Scientist: The target is an ABC transporter domain-containing protein from Cytophagales, possibly a single domain of it: MLEIKMQEASKRFQYEWIFKNITLDLAAGSKTAIRGSNGSGKSTLLKCISGLIPTTEGKITYFLKGIQIPDAEIYRHLVLSAPYLELPEEFTLIELLRFHFKFKKIIENISFDKMMENMFLKEHQNKPISQFSSGMKQRLKIGLCFFSDAPFVLLDEPTSNLDERGINWYLDMVKEFGKERTILVCSNDAKEYTFCQNHINVEEYKIKQSI

The starting nanobody, numbered sequentially along its chain, is: QVQLVESGGGLVQAGDSLRLSCAASGRTDDIYTMAWFRQAPGKEREFVAAIIVLGVYRYYADSVRGRFTISKDNAKNTVNLRMNSLKSEDTAIYYCAAGLPGGLLLSEDEDNYDYWGQGTQVTVSS

Predicted complex (target, then binder):
């Protein structure tokens, strides 16, 4: 289980601070929702926490079993599902699974067949991703997160493009496979983060100078 | 050492499509990430798209997501950027970049990329 410490974490684009002076700890195994209106900086905060982009000021540090993980190694310990991460459309489903799991460990006691059955994609194993519906792609992204043995799970709008059955499936995935993981969810839809005990409202960290 | 050579730039009309290619040569076995950046006149260089080591994912800047597609042709050791629905705001010099292991997870920060191409001009007229 992975702990995250933020010390005055701040991000600016040109002249606008997206957020400033976030100082907080995300306890190992915690489930936290990052909330705020659209455009408030939820995805920017998640990108900073995932190491996709750097903070402007402050720092974010990561601890696994009390040992700090170097910034260059954090990608080995996380999985991310987000609208800005796109699946390679030229791969078939089975090729994509084989390729992804060269970089990530599979959780115990699951085969590719069981993964595909769980995601309702078994009959599509030889189908190119380019022919998948948006709902199929979303289920695949979520499956890649939870079938990977990673202590840190980051989800940005995880039920986008899912119907009610898909949302219930997502919640079941979190319940079954997320128990011992540290989970962050960017969301404006309460159904996506019902399991979160902690909340961060990014809007509370916007600093707006008077004109 | 690694050499990157971009090609495929040119003049197109708004709404058109264009495909850029980046051929990598030299010691390419150590390349960890491949990305495209662009620089419009009078502006700083900005991130466009990357192939990331988070398993299978492709990562895009918000301004191009849904319109641009990054892909890799392993047989030719090339990285391509297919640009659809081009806008005048896409006018820029497009640079291919490559990064070595040991950096942060795929980053929009150009300082995480060790090798750069010469650039190819894309001009989108209205």
């Amino acid at each position: 289980m992975l702990e995250i410490k933020m010390q005055e974490a701040s991000k600016r684009f040109q002249y606008e601070w997206i957020f400033k002076n976030i100082t907080l700890d995300l306890a190992a195994g915690s489930k936290t929702a990052i909330r705020g209106s659209n455009g408030s900086g939820k995805s920017t905060l998640l990108k900073c926490i995932s190491g996709l982009i750097p903070t402007t000021e402050g720092k974010i540090t990561y601890f696994l079993k009390g040992i700090q993980i170097p910034d260059a190694e954090i990608y080995r310990h996380l999985v991310l599902s987000a609208p800005y991460l796109e699946l390679p459309e030229e791969f078939t489903l089975i090729e994509l699974l084989r390729f992804h799991f060269k970089f990530k460990k599979i959780i115990e006691n699951i085969s590719f067949d069981k993964m595909m059955e769980n995601m309702f994609l078994k009959e599509h194993q030889n189908k190119p991703i380019s022919q998948f519906s948006s709902g199929m792609k979303q289920r695949l992204k979520i499956g890649l997160c939870f079938f990977s043995d990673a202590p840190f799970v980051l989800l940005d709008e995880p039920t986008s493009n899912l119907d009610e059955r898909g949302i219930n499936w997502y919640l079941d995935m979190v319940k079954e496979f997320g128990k011992e993981r540290t989970i962050l969810v960017c969301s404006n839809d309460a159904k996506e983060y019902t399991f979160c005990q902690n909340h961060i409202n990014v809007e509370e960290y916007k600093i707006k100078q008077s004109i | 050492q690694v050499q990157l050579v971009e090609s495929g730039g040119g003049l197109v009309q708004a709404g058109d499509s264009l495909r850029l290619s980046c051929a990598a040569s030299g010691r390419t076995d150590d390349i960890y990430t491949m990305a495209w950046f662009r620089q419009a006149p009078g502006k700083e260089r900005e991130f466009v798209a990357a192939i990331i080591v988070l398993g299978v994912y492709r990562y895009y800047a918000d301004s191009v997501r849904g319109r641009f597609t990054i892909s890799k042709d392993n047989a030719k050791n090339t990285v391509n950027l297919r640009m659809n629905s081009l806008k005048s705001e896409d006018t820029a010099i497009y640079y291919c970049a490559a990064g070595l292991p040991g950096g942060l997870l795929l980053s929009e920060d150009e300082d995480n990329y060790d090798y750069w191409g010469q650039g190819t001009q894309v001009t989108v007229s209205s």

Colleague: All structures and outcomes here come from computer predictions, with nothing measured in a lab.

Scientist: What does the binder mutation Y57L do? That CDR2 tyrosine rests against the target's L85 and L87.

Colleague: The mutant ranks lower, so the starting design remains the baseline. It has no reliable modelled placement on the target. Leucine keeps the hydrophobic character, but may lack the ring's reach and flat surface.

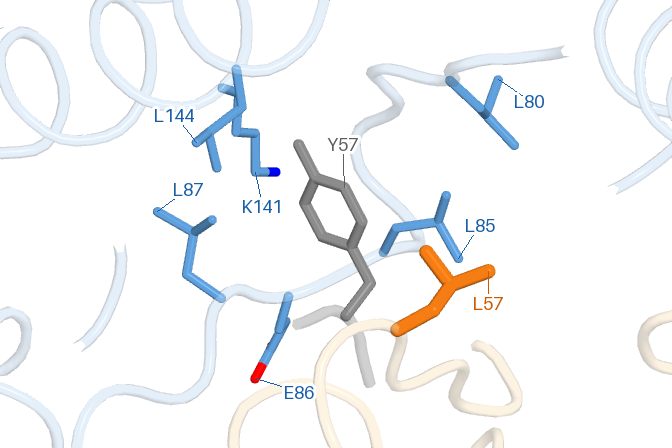
Y57L near target L85, L87 and K141, with the old side chain in gray, the new one in orange and target residues in blue. In every panel, a dashed line is a polar contact in that particular model; the description keeps to bonds found in a majority of the models.

Scientist: And V56G? This CDR2 valine meets F99 and H100 on a target helix.

Colleague: The calculation disfavors it and yields no dependable binding arrangement. Glycine probably leaves a gap against those rings and loosens the loop.

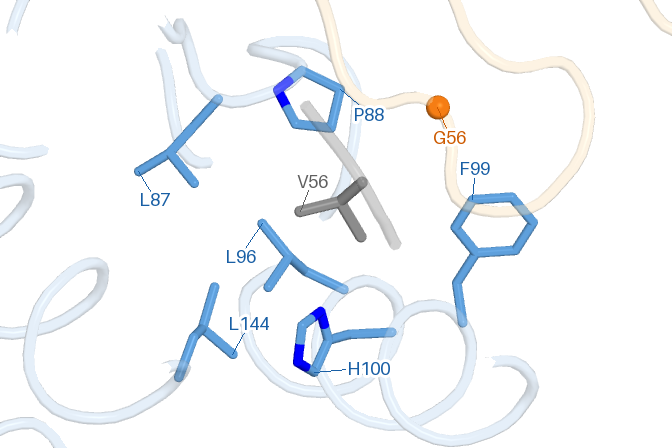
V56G laid onto the baseline's pose, near target L96, F99 and H100.

Scientist: In CDR3, G103 only grazes the target's A72. What about G103S?

Colleague: It is predicted to be harmless, but no improvement, so the baseline stands. Serine also just brushes A72, while binder Y59 and D109 lose contact with target K47 and P54, respectively. This peripheral spot seems to tolerate a small side chain.

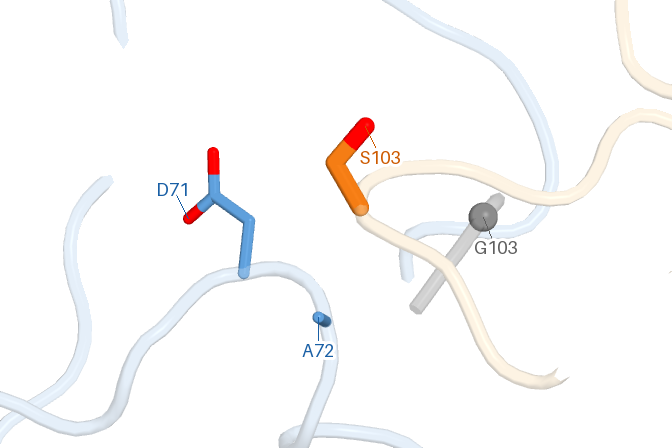
G103S beside target D71 and A72, with the old binder laid onto the new pose.

Scientist: How does Y59P fare? The CDR2 tyrosine lies against target K47, Y84 and L85.

Colleague: Predicted binding is weaker, and the complex becomes uncertain. Proline removes both a broad ring and a backbone NH, so it could cost contact surface, distort the binder, or both.

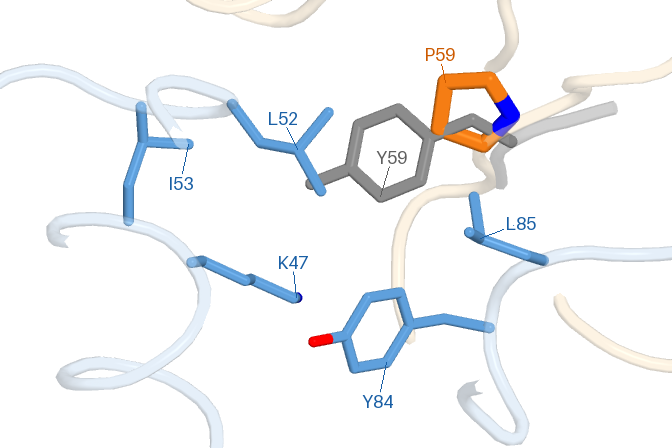
Y59P laid onto the baseline's pose, near target K47, Y84 and L85.

Scientist: Take E108W, in CDR3. The glutamate makes a backbone-to-backbone hydrogen bond with target L52 and touches I53.

Colleague: That is predicted to be harmful, with no trustworthy placement of the binder. Tryptophan could in principle make the same backbone bond, so its bulk or the lost charge may be responsible.

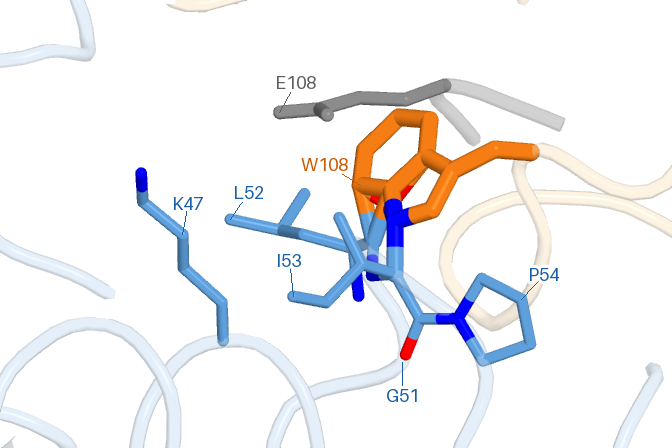
E108W near target G51, L52, I53 and P54.

Scientist: What about L106I, where the CDR3 leucine sits against target L52?

Colleague: The ranking is essentially unchanged, and the baseline keeps leucine. Isoleucine makes only glancing contact with target G51 and L52. Similar size and hydrophobicity may be enough here.

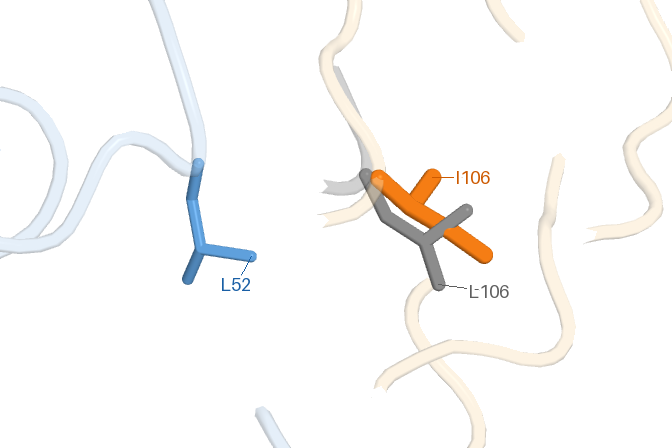
L106I beside target L52.

Scientist: Back in CDR2, L54 hardly reaches the target's Y75. What happens with L54E?

Colleague: The calculation favors it, and it becomes the baseline. Glutamate settles against target Y75 and F103, although binder L104 leaves target D71. Its carbon stem may lie along the rings while its charged tip stays near water or polar groups.

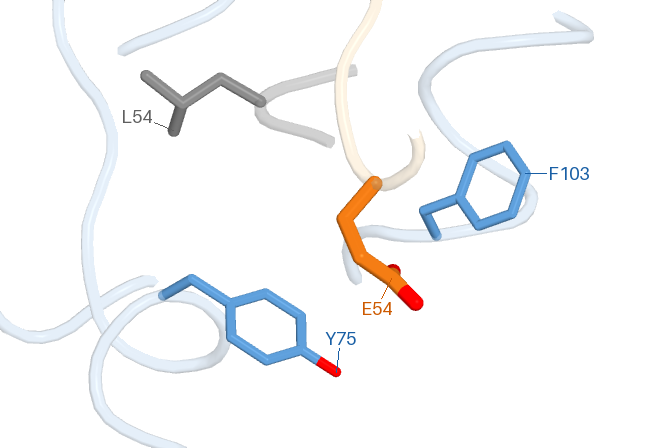
L54E near target Y75 and F103, with the old binder laid onto the new pose.

Scientist: On that baseline, what about D109E? In CDR3, the aspartate contacts target P54.

Colleague: This mutant ranks higher, so D109E is carried forward with L54E. The longer side chain has no consistent target contact, but the binder's framework R65 gains a salt bridge to target E86. The benefit may be indirect, and the local contacts don't explain it.

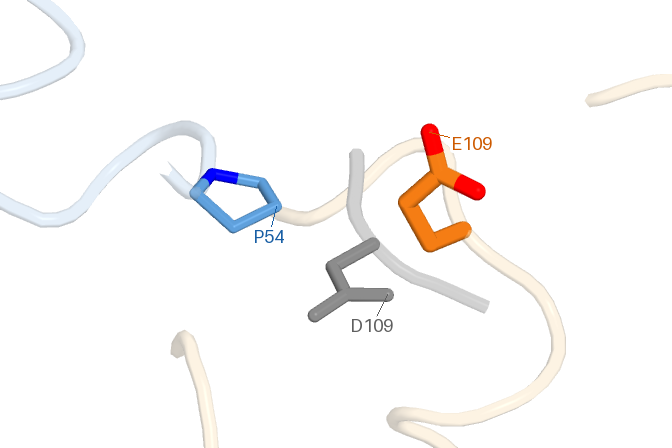
D109E beside target P54.

Scientist: Binder E54 now leans on target F103. How does E54F compare?

Colleague: It ranks lower, and glutamate stays. Phenylalanine still meets F103, and binder Y59 gains contact with target L85. Hydrophobic contact alone appears insufficient, which suggests glutamate's charge or flexibility matters.

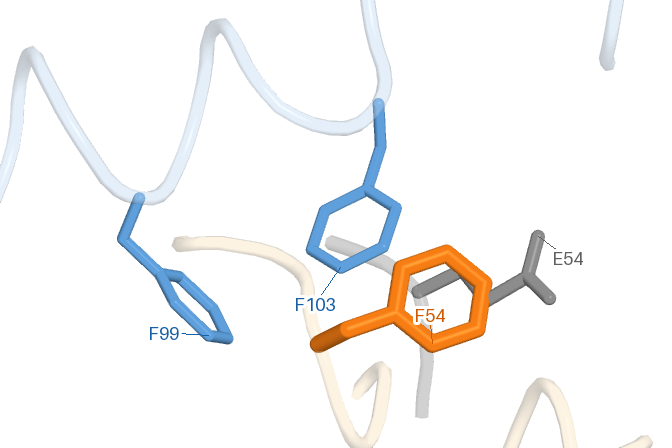
E54F near target F99 and F103.

Scientist: And E54P, replacing that same glutamate against target F103?

Colleague: Predicted binding is much weaker, with no convincing arrangement of the complex. Besides removing the carboxylate, proline restricts the backbone and may bend CDR2 out of shape.

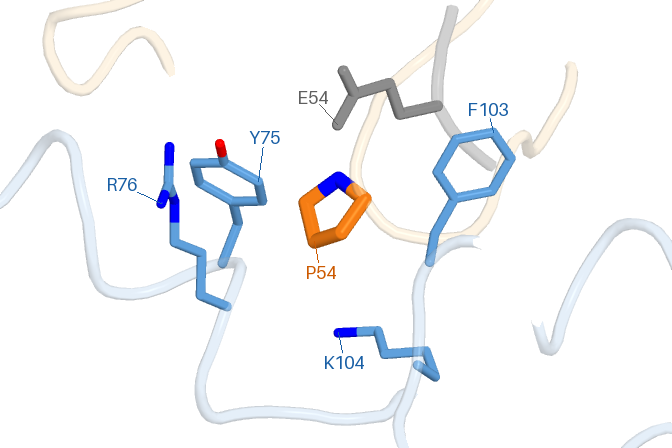
E54P laid onto the baseline's pose, near target Y75, R76 and F103.

Scientist: Binder Y57 still contacts target L85 and L87. What does Y57I do?

Colleague: The calculation strongly disfavors it, and the binder's position is unresolved. Neither leucine nor isoleucine replaces this tyrosine, which points to a need for its length, ring or hydroxyl.

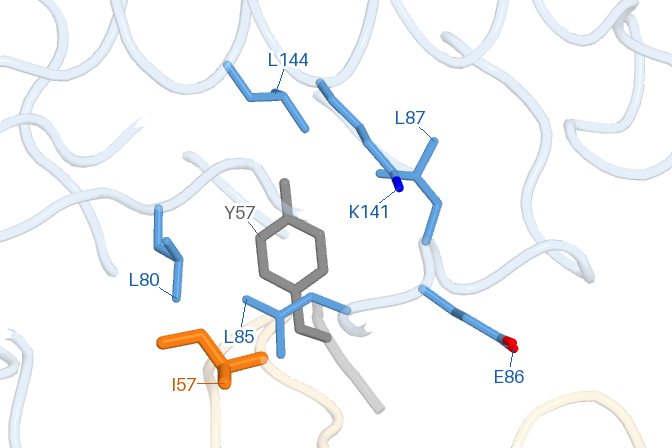
Y57I near target L85, L87 and K141.

Scientist: What about E54V, at the CDR2 position touching target F103?

Colleague: It is predicted to be harmful. Valine contacts target Y75 instead. Binder Y59 picks up target L85, but the bridge from binder R65 to target E86 disappears. Glutamate outranks leucine, phenylalanine, proline and valine here, consistent with a preference for a polar, acidic tip.

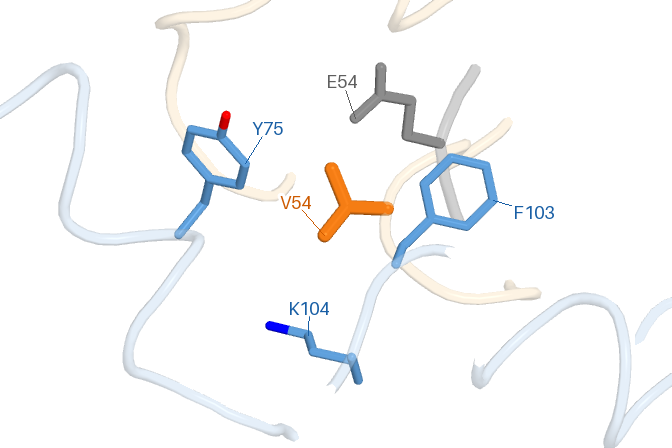
E54V near target Y75, F103 and K104.

Scientist: How about L106K? The CDR3 leucine is still against target L52.

Colleague: The mutant ranks lower and is set aside. Lysine trades that contact for a backbone hydrogen bond with target G51. Binder Y59 gains target L52 and L85, and binder L104 gains L52, but R65's salt bridge is lost. Since isoleucine is tolerated, a charge may be what suits this hydrophobic spot poorly.

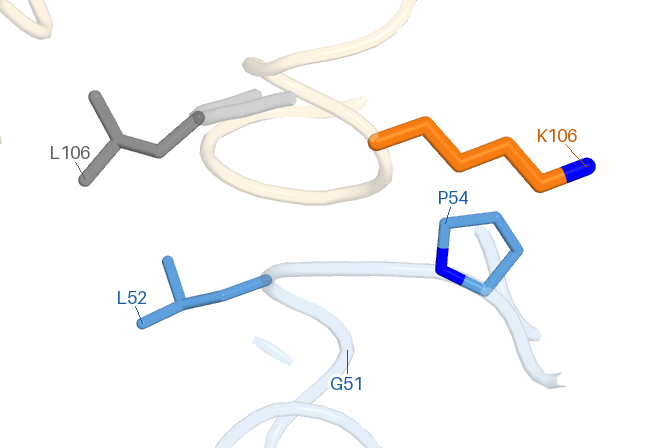
L106K near target G51, L52 and P54, with the old binder laid onto the new pose.

Scientist: G55, in CDR2, skims target F99 and F103. What does G55P give?

Colleague: Much weaker predicted binding. Proline only brushes target H100, though binder V53 gains target F103 and binder E108 gains target I53. Those contacts don't explain the drop. The turn may need a backbone shape that glycine allows and proline cannot adopt.

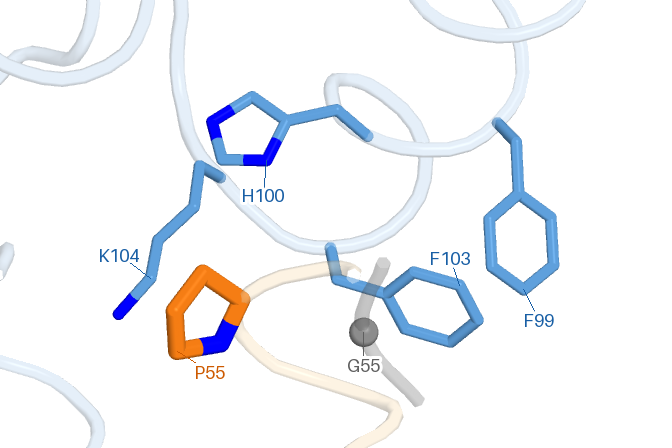
G55P near target F99, H100 and F103.

Scientist: And L104G? In the baseline, this CDR3 leucine lies against target I53 and P54.

Colleague: It is predicted to be helpful and is kept. Glycine only lightly touches the target loop from G51 to P54, but its neighbours engage. Binder L105 forms a backbone hydrogen bond with target L52, binder P101 meets target A72, and binder N112 meets target P54. Less bulk and more flexibility probably let CDR3 settle closer.

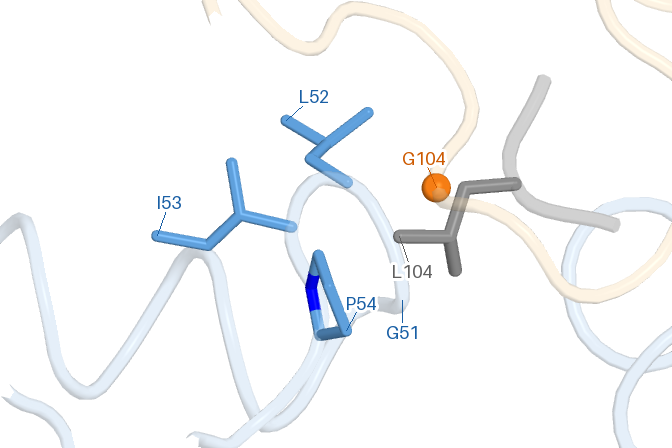
L104G beside target G51, L52, I53 and P54.

Scientist: Which design comes out best overall?

Colleague: L54E/L104G/D109E ranks far higher than the start, though its predicted interface is only moderately confident. Its sequence is: QVQLVESGGGLVQAGDSLRLSCAASGRTDDIYTMAWFRQAPGKEREFVAAIIVEGVYRYYADSVRGRFTISKDNAKNTVNLRMNSLKSEDTAIYYCAAGLPGGGLLSEEEDNYDYWGQGTQVTVSS

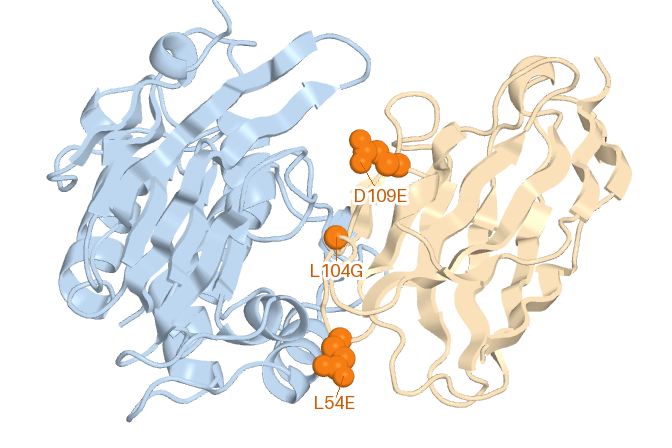
The whole final complex, with the target pale blue, the binder pale orange and side chains that differ from the start as orange spheres.

Scientist: So what does this target want from a binder?

Colleague: In CDR2, the predictions favor glutamate at 54, which in the final model hydrogen-bonds to target Y75, forms a salt bridge with R76 and touches F103. They favor glycine at 55 and valine at 56, the latter against target P88, L96, F99 and H100. Binder Y57 covers target L85, L87 and K141, and binder Y59 meets target Y84. Binder R58, never varied, adds a backbone bond to target E86 and a salt bridge to E90.

In CDR3, they favor glycine at 104 and leucine or isoleucine at 106, with the backbones of binder L105 and L106 bonding to the target's G51–L52 stretch. Glutamate is preferred to aspartate at 109, and in the final model it pairs with target K11 and touches F13.

The changes to avoid, by these predictions, are proline at 54, 55 or 59, hydrophobic replacements at 54, glycine at 56, leucine or isoleucine at 57, lysine at 106 and tryptophan at 108.